# Fitting a minibinder to a bacterial reverse transcriptase domain

How can a small protein cover oily side chains and satisfy exposed backbone hydrogen bonds at the same time? That is the problem posed by this site on a reverse transcriptase domain-containing protein from Gammaproteobacteria, where strands, helices and loops all meet. The starting binder has 68 residues, with three strands and a helix.

Target sequence: MKPTSLQAIANKAATDKAHRFGNLFGLLTVEFLVWCWRFINRHAASGVDRLDARSYQENLHANVAGLVATVRRGCYRAKLVLRRYIPKLNGTLRPLGIPATADKLLQIGVSKILEAIYEADFLDGSYGYRPGRGALDAIRDLSGQLRSGRYHHLVEADIRGFFDHLDHDQLLEMLAQRIDDRPFLRLIRKWLKAGILEPDGAVKHPQTGSPQGGIVSP

Starting binder: MEFDIKITTSDDDNIRKDEKPPPIIIRTPEKLFILFPAGVTEEEMERTVEKALKQWVIFVFIYHLSNN

Predicted structure:
Amino acid sequence: MKPTSLQAIANKAATDKAHRFGNLFGLLTVEFLVWCWRFINRHAASGVDRLDARSYQENLHANVAGLVATVRRGCYRAKLVLRRYIPKLNGTLRPLGIPATADKLLQIGVSKILEAIYEADFLDGSYGYRPGRGALDAIRDLSGQLRSGRYHHLVEADIRGFFDHLDHDQLLEMLAQRIDDRPFLRLIRKWLKAGILEPDGAVKHPQTGSPQGGIVSP
Amino acid sequence: MEFDIKITTSDDDNIRKDEKPPPIIIRTPEKLFILFPAGVTEEEMERTVEKALKQWVIFVFIYHLSNN
Repeated sequence: MKPTSLQAIANKAATDKAHRFGNLFGLLTVEFLVWCWRFINRHAASGVDRLDARSYQENLHANVAGLVATVRRGCYRAKLVLRRYIPKLNGTLRPLGIPATADKLLQIGVSKILEAIYEADFLDGSYGYRPGRGALDAIRDLSGQLRSGRYHHLVEADIRGFFDHLDHDQLLEMLAQRIDDRPFLRLIRKWLKAGILEPDGAVKHPQTGSPQGGIVSP
Repeated sequence: MEFDIKITTSDDDNIRKDEKPPPIIIRTPEKLFILFPAGVTEEEMERTVEKALKQWVIFVFIYHLSNN
């Protein structure tokens, strides 16, 4: 069952496009993050602290209570993001950033709040919005629209060039247009600035963006 | 912000120029597609593309928070 707080945010966001949400940081409660655990990939590799999802789940409520207490006291720090490389079918390597399990859970909590704020904007109707569920779905939809004869221009943009050059301040400024909550935005900044532990032991600190494998995995 | 943007324009005679439907925006975590009807101005396209890119930035950010 979806938390009532998320439903209330989504309703307000859809009915008042100019509203700037406050008190979002306070929604990151033990109860809320325990609910968010349902979205964790239980088979994901552990981050730098070697605490995988299965181990975290063994004492889930106690672990989440500790995390929330740390966040509330202002003592929370994102751990290093662990760099790994995954082979592709073509023999090249795909970079992956693996956060610590507690950081993943907190990021998921923030993602659910952001979804509640922004989902209506993604669906805003004069443009025929088509959220992608995967590349094949997008290609199928695109092909059908092109065959209709009603469309003359196709504009395409690719994410890879975007994330290599993502300006952290610009992202936070865009979020601040709908969010008036400094601790909430400061939490997001901590993930954007998180250090990356490379396989050779080097630690890199992104000034902008992050390598492929996710922004919040930095 | 800098994007790899590709624009393709049809010279197909089957385009129905007497229709002006709204643009269609298709978002995935990897790509953004925007379809425009005939008759849109370059300025109108630029404004729509800019707005769509900003929303797509937030969409992808949320996706990666969720799929870390």

All structures here are computed, and each effect on binding comes from a calculation rather than an experiment. Every mutant is built on the incumbent, the best design so far, and compared with it. Substitutions are always in the binder.

1. Asp12Asn + Ile15Val is predicted to bind more tightly than the starting design. Both sit in a loop after the first strand. Asp12 has no steady partner, while neutral Asn12 brushes target Leu146, Arg147 and Gly149. The smaller Val15 settles against target His152, which Ile15 only grazes. The loop may fit more closely, though neither substitution is tested alone. Both carry forward.

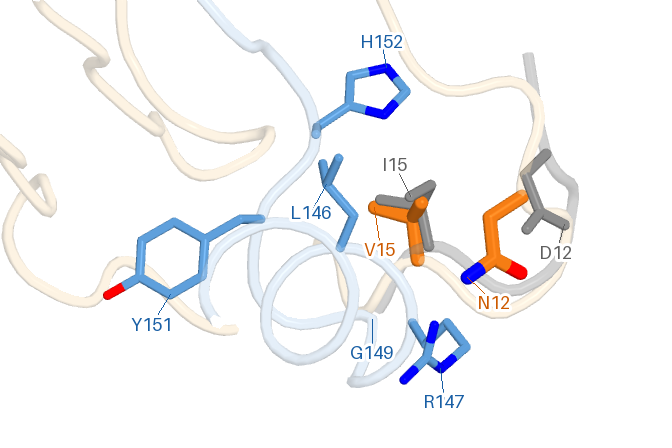
Ile15Val and Asp12Asn near target Leu146, Arg147, Gly149 and His152, with old side chains gray, new ones orange and target residues blue. Only one of the repeated predictions is pictured each time, with dashes for its possible hydrogen bonds; a bond that most other predictions lack is treated as absent in the text.

2. Ile26Met + Val57Leu leaves predicted binding about the same. On the second strand, Met26 keeps target Ala138 but loses Leu142. In the helix, Leu57 adds target Leu171 to its contacts with Phe162 and Met174. These hydrophobic swaps may offset each other, and the incumbent stays.

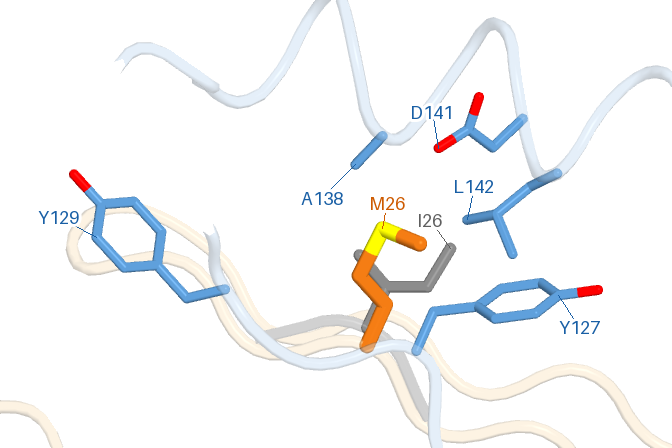
Ile26Met beside target Tyr127, Ala138 and Leu142.

3. With Lys31Tyr + Asn68Glu, the modelled interaction gets weaker. On the third strand, Tyr31 trades a salt bridge to target Glu156 for packing against Ala135 and Asp158. At the C-terminus, Glu68 loses asparagine's hydrogen bonds to target Gln107 and the Lys104 backbone. Either polar loss could be responsible.

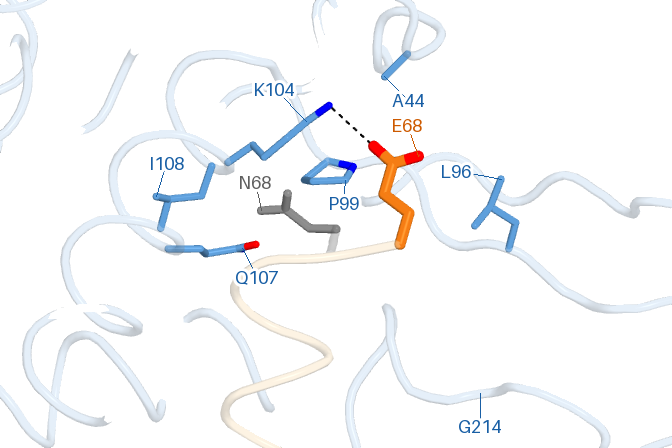
Asn68Glu near target Lys104 and Gln107.

4. Ile5Glu + Asn14Val scores below the incumbent. Glu5, on the first strand, lies more closely against target Val155 than isoleucine does, and Val14 loses a glancing loop contact with target Gly149. A carboxylate beside a hydrocarbon side chain may be costly because it sheds water without gaining a partner.

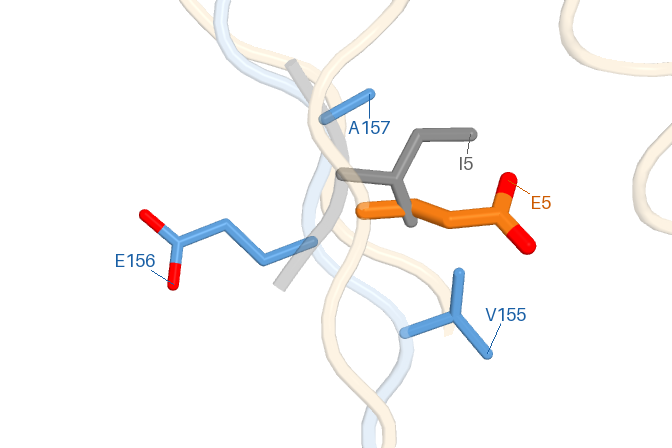
Ile5Glu next to target Val155, Glu156 and Ala157.

5. Glu2Arg + Phe59His is predicted to diminish binding. Position 2 hardly reaches the target with either charge. In the helix, His59 still meets target Phe122, but its smaller, more polar ring is probably a poorer partner for that aromatic surface.

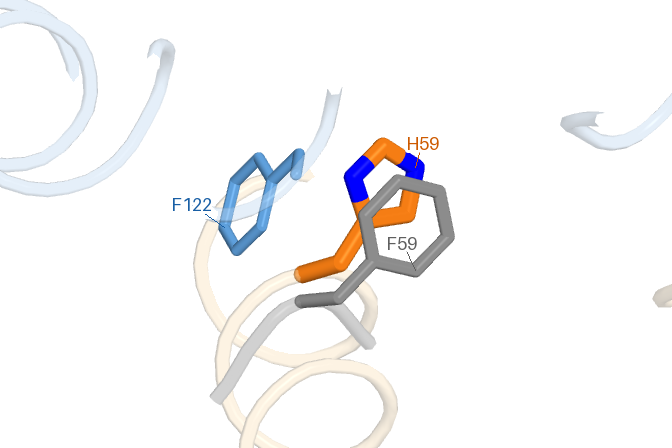
Phe59His against target Phe122.

6. For Ile26Lys + Arg27Met + Val49Ile + Ser66Lys, the modelled interaction gets stronger. Lys26 gives up target Ala138, keeps Leu142, and hydrogen-bonds to Tyr127 and the Asp124 backbone. Met27 loses arginine's hydrogen bond to target Phe122 but still packs there, and pairs its backbone with Gly125 and Tyr127. In the helix, Ile49 keeps contact with target Val155, while Lys66 forms a salt bridge to Glu115, which serine only skims. Better strand pairing and charge matching are plausible contributors. All four enter the incumbent.

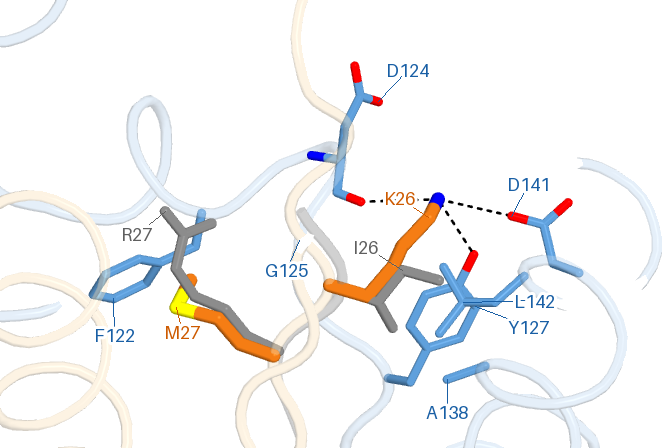
Ile26Lys and Arg27Met among target Phe122, Asp124, Gly125, Tyr127 and Leu142.

7. Lys31Met + Phe59Asn is predicted to bind more weakly. Met31 packs against target Ala135, Ala157 and Asp158 but cannot form the Glu156 salt bridge. Asn59 stays by target Phe122 and exchanges Ser126 for Tyr129. This echoes mutants 3 and 5, suggesting that the charge at 31, the phenyl ring at 59, or both are useful.

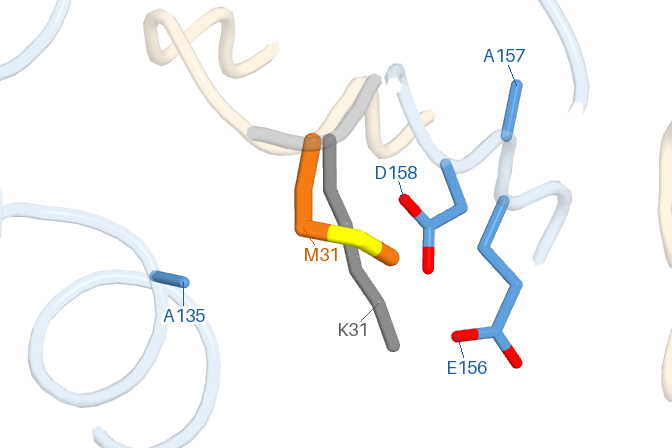
Lys31Met beside target Ala135, Glu156, Ala157 and Asp158.

8. Pro23Leu + Phe61Val scores level with the incumbent. Loop position 23 remains peripheral. In the helix, Phe61 reaches target Leu114, Leu171, Ile188 and Ile215, whereas Val61 meets only Phe162 and Leu171. The contacts do not explain why losing so much bulk is tolerated.

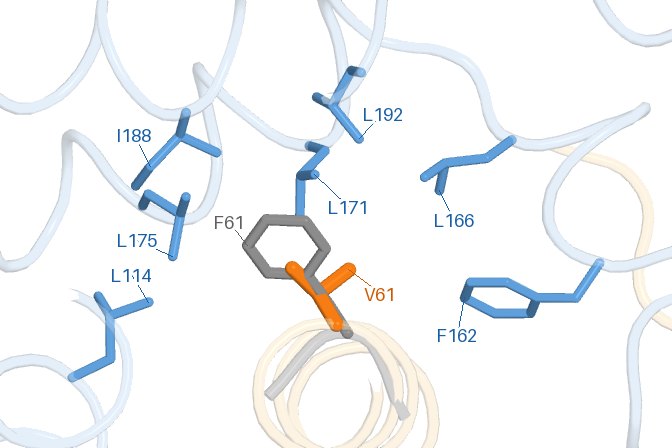
Phe61Val among target Leu114, Phe162, Leu171 and Ile188.

9. Glu19Leu + Pro22Ala makes little difference to predicted binding. Leu19 gives up a loop salt bridge to target Arg150, which may be too exposed to contribute much. Ala22 retains the hydrogen bond to target Tyr151, which comes from the binder's backbone and needs no proline ring.

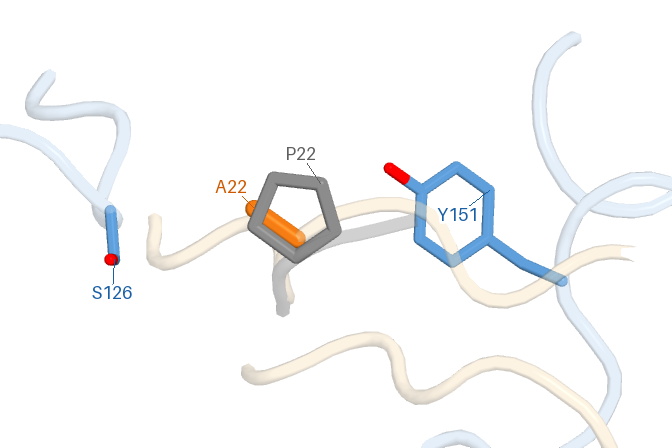
Pro22Ala near target Ser126 and Tyr151.

10. The modelled interaction weakens with Asp4Glu + Ile25Thr + Phe36Tyr + Val57Asn. Glu4 loses the first strand's backbone pairing with target Asp158. Thr25 gains contact with target Ser126, and Tyr36 preserves phenylalanine's contacts, including packing on target His153 and Val155. Asn57 puts an amide against target Phe162, Leu166 and Met174. That polarity and the frayed strand are the likeliest costs.

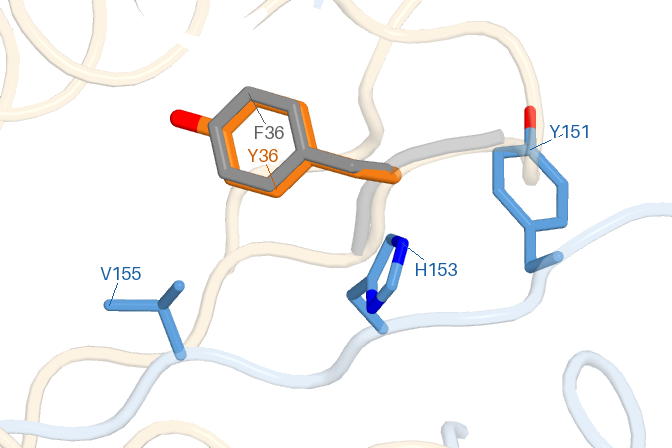
Phe36Tyr beside target His153 and Val155.

11. Glu30Gln + Ile49Val leaves the modelled interaction essentially unchanged. Loop residue 30 only skirts target Ala157 and Asp158, charged or not. Val49 packs on target Val155 just as isoleucine does, so the extra carbon probably contributes little to the gain in mutant 6.

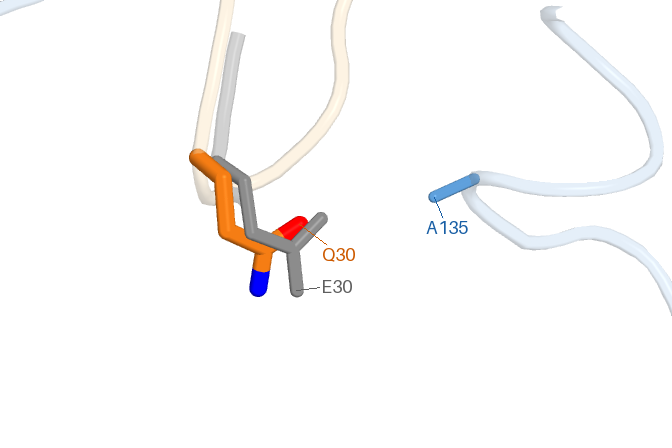
Glu30Gln near target Ala135.

12. Val15Ala + Leu32Trp + Leu35Phe + Ile62Ala scores far below the incumbent. Ala15 loosens its hold on target His152. On the third strand, Trp32 spreads from target Ala157 onto Val155 and Glu156, while Phe35 keeps Leu142, Leu146, Tyr151 and Leu154 but loses Gln145. In the helix, Ala62 gains a backbone hydrogen bond to target Ser111 but abandons Glu115, Tyr118 and Phe122. Crowding along the strand and a gap under the helix could both contribute.

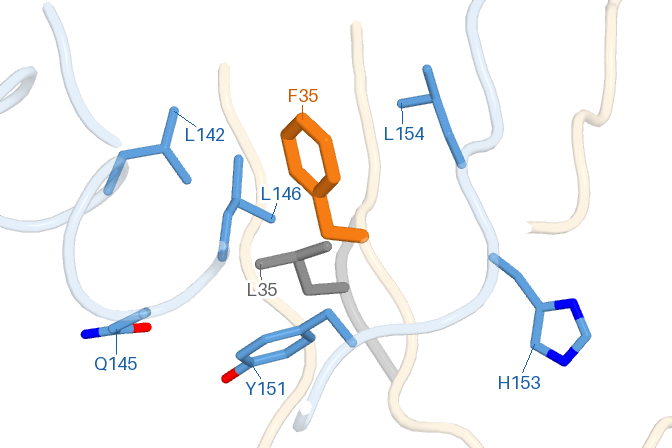
Leu35Phe among target Leu142, Gln145, Leu146, Tyr151 and Leu154.

13. Arg16Asp + Pro22Leu + Ile25Val + Met27Trp is predicted to reduce binding. Asp16 might be expected to suit target Arg150, yet it loses all steady contact, including backbone pairing with Gly149. Leu22 keeps the hydrogen bond to target Tyr151. Trp27 packs on target Phe122 and Tyr129 but stops pairing with Gly125 and Tyr127, while Val25 now pairs with Ser126 and Gly128. The detached loop or the shifted strand may be the cost.

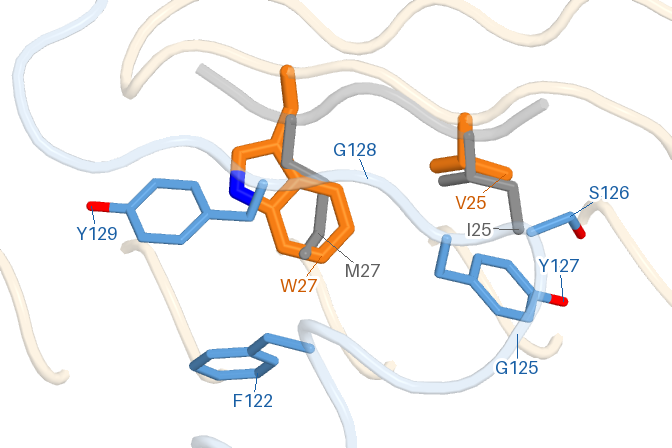
Met27Trp and Ile25Val along target Phe122 and Gly125 through Tyr129.

14. Asp13Pro + Lys26Ile + Gln55Leu + Tyr63Ser is predicted to bind about as tightly as the incumbent. Position 13 has no steady target contact either way. Ile26 drops lysine's hydrogen bonds and packs on target Tyr127 and Ala138. In the helix, Leu55 closes on target Asp121 and Phe122, while Ser63 loses Tyr129. Lys26 appears replaceable, although gains and losses may cancel here.

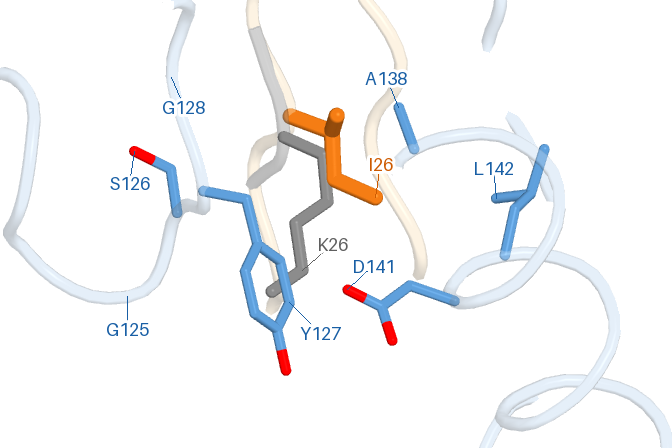
Lys26Ile near target Tyr127, Ala138 and Leu142.

15. Asn14Tyr + Pro29Met + Lys54Trp + Gln55Ser gives a weaker modelled interaction. Tyr14 and Ser55 stay at the fringe, and Met29 loses proline's packing on target Gly128. Trp54 extends the helix's contact from target Met174 to Gln170 and Leu171, so more contact alone is not enough. Proline may help shape the turn between the second and third strands.

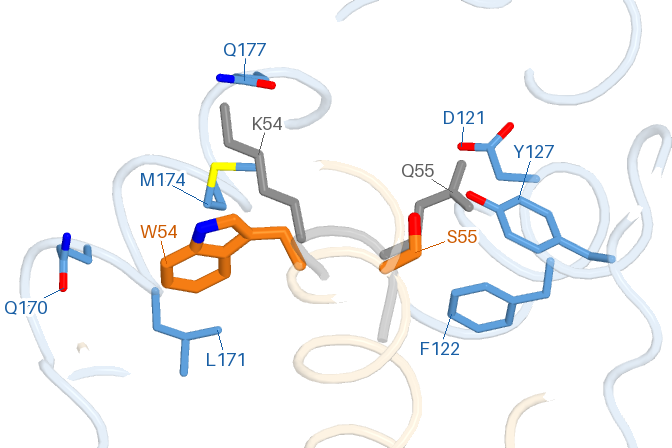
Lys54Trp and Gln55Ser near target Phe122, Gln170, Leu171 and Met174.

16. Lys6Arg + Pro37Arg + Ile49Leu + Leu53Met falls below the incumbent in predicted binding. Arg6 keeps its backbone pairing with target Glu156. Arg37, just past the third strand, loses proline's packing on target Tyr151 and brings a positive charge near Arg150. Leu49 only grazes target Val155, and Met53 loses a faint contact with Ala157. Looser packing at several points probably adds up.

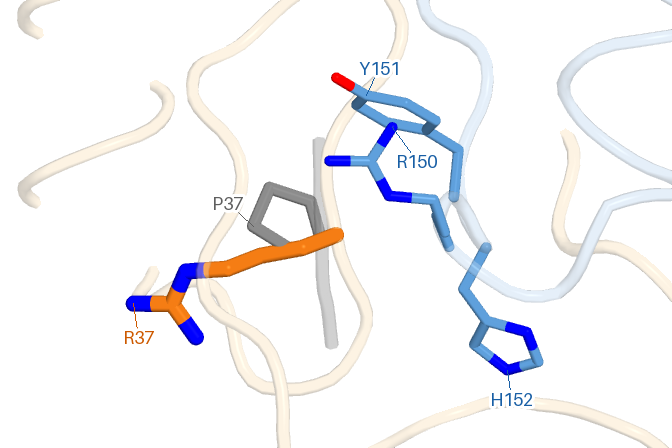
Pro37Arg beside target Arg150, Tyr151 and His152.

17. Lys31Arg + Leu32Val + Ile34Lys + Leu35Phe is predicted to bind much more weakly. Arg31 preserves the salt bridge to target Glu156, Val32 keeps backbone pairing but loses packing with target Ala157, and Phe35 meets the same residues as leucine. Lys34 still pairs with target Val155 but brings a charge to a hydrophobic stretch. Contacts change little for such a drop. As in mutant 12, positions 32 and 35 change together, hinting that shape matters on this strand.

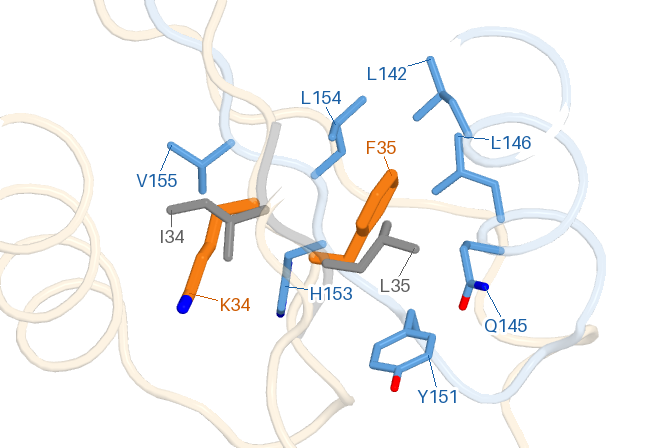
Leu35Phe and Ile34Lys near target Leu142, Leu146, Leu154 and Val155.

18. With Ile24Thr + Ile49Ala, the modelled interaction gets far weaker. At the start of the second strand, Thr24 replaces packing on target Gln145 and Tyr151 with a hydrogen bond to Tyr151. Ala49 no longer reaches target Val155. Both remove hydrophobic surface, and the new bond apparently cannot compensate.

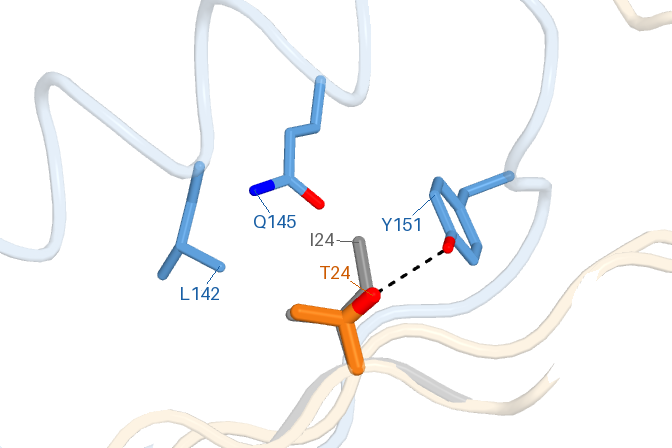
Ile24Thr beside target Gln145 and Tyr151.

The best design overall is mutant 6, which carries Asp12Asn + Ile15Val + Ile26Lys + Arg27Met + Val49Ile + Ser66Lys. It scores above the start, and its interface is predicted with confidence.

Final binder: MEFDIKITTSDNDNVRKDEKPPPIIKMTPEKLFILFPAGVTEEEMERTIEKALKQWVIFVFIYHLKNN

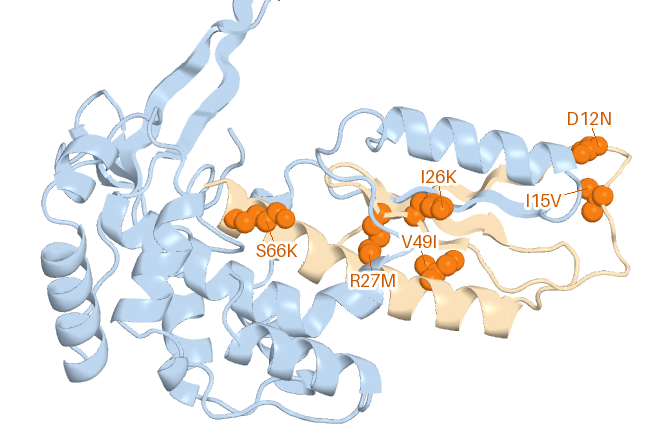
The final complex, with the target pale blue, the binder pale orange and the substituted side chains as orange spheres.

What does this target want? Substitutions come in groups, so preferences at single positions remain inferences. The predictions favor a binder whose first and third strands pair with the target backbone from His152 to Asp158, with Met27 pairing at target Gly125 and Tyr127. They favor medium-sized aliphatic side chains at binder positions 24, 32, 34 and 35, and valine or isoleucine at 49 against target Val155. Along the helix they favor valine or leucine at 57, phenylalanine at 59 and isoleucine at 62, covering target Phe162, Met174, Phe122 and Tyr118.

Among polar contacts, the predictions favor Lys31 by target Glu156, Lys66 by target Glu115, Asn12 by the backbone of target Leu146 and Arg147, and Asn68 by target Gln107. Binder positions 19, 26, 30 and 61 look more forgiving. The changes to avoid, in these models, are polar groups against hydrophobic patches, alanine in place of packing side chains, bulky rings at 32 and 35, and loss of the prolines at 29 and 37.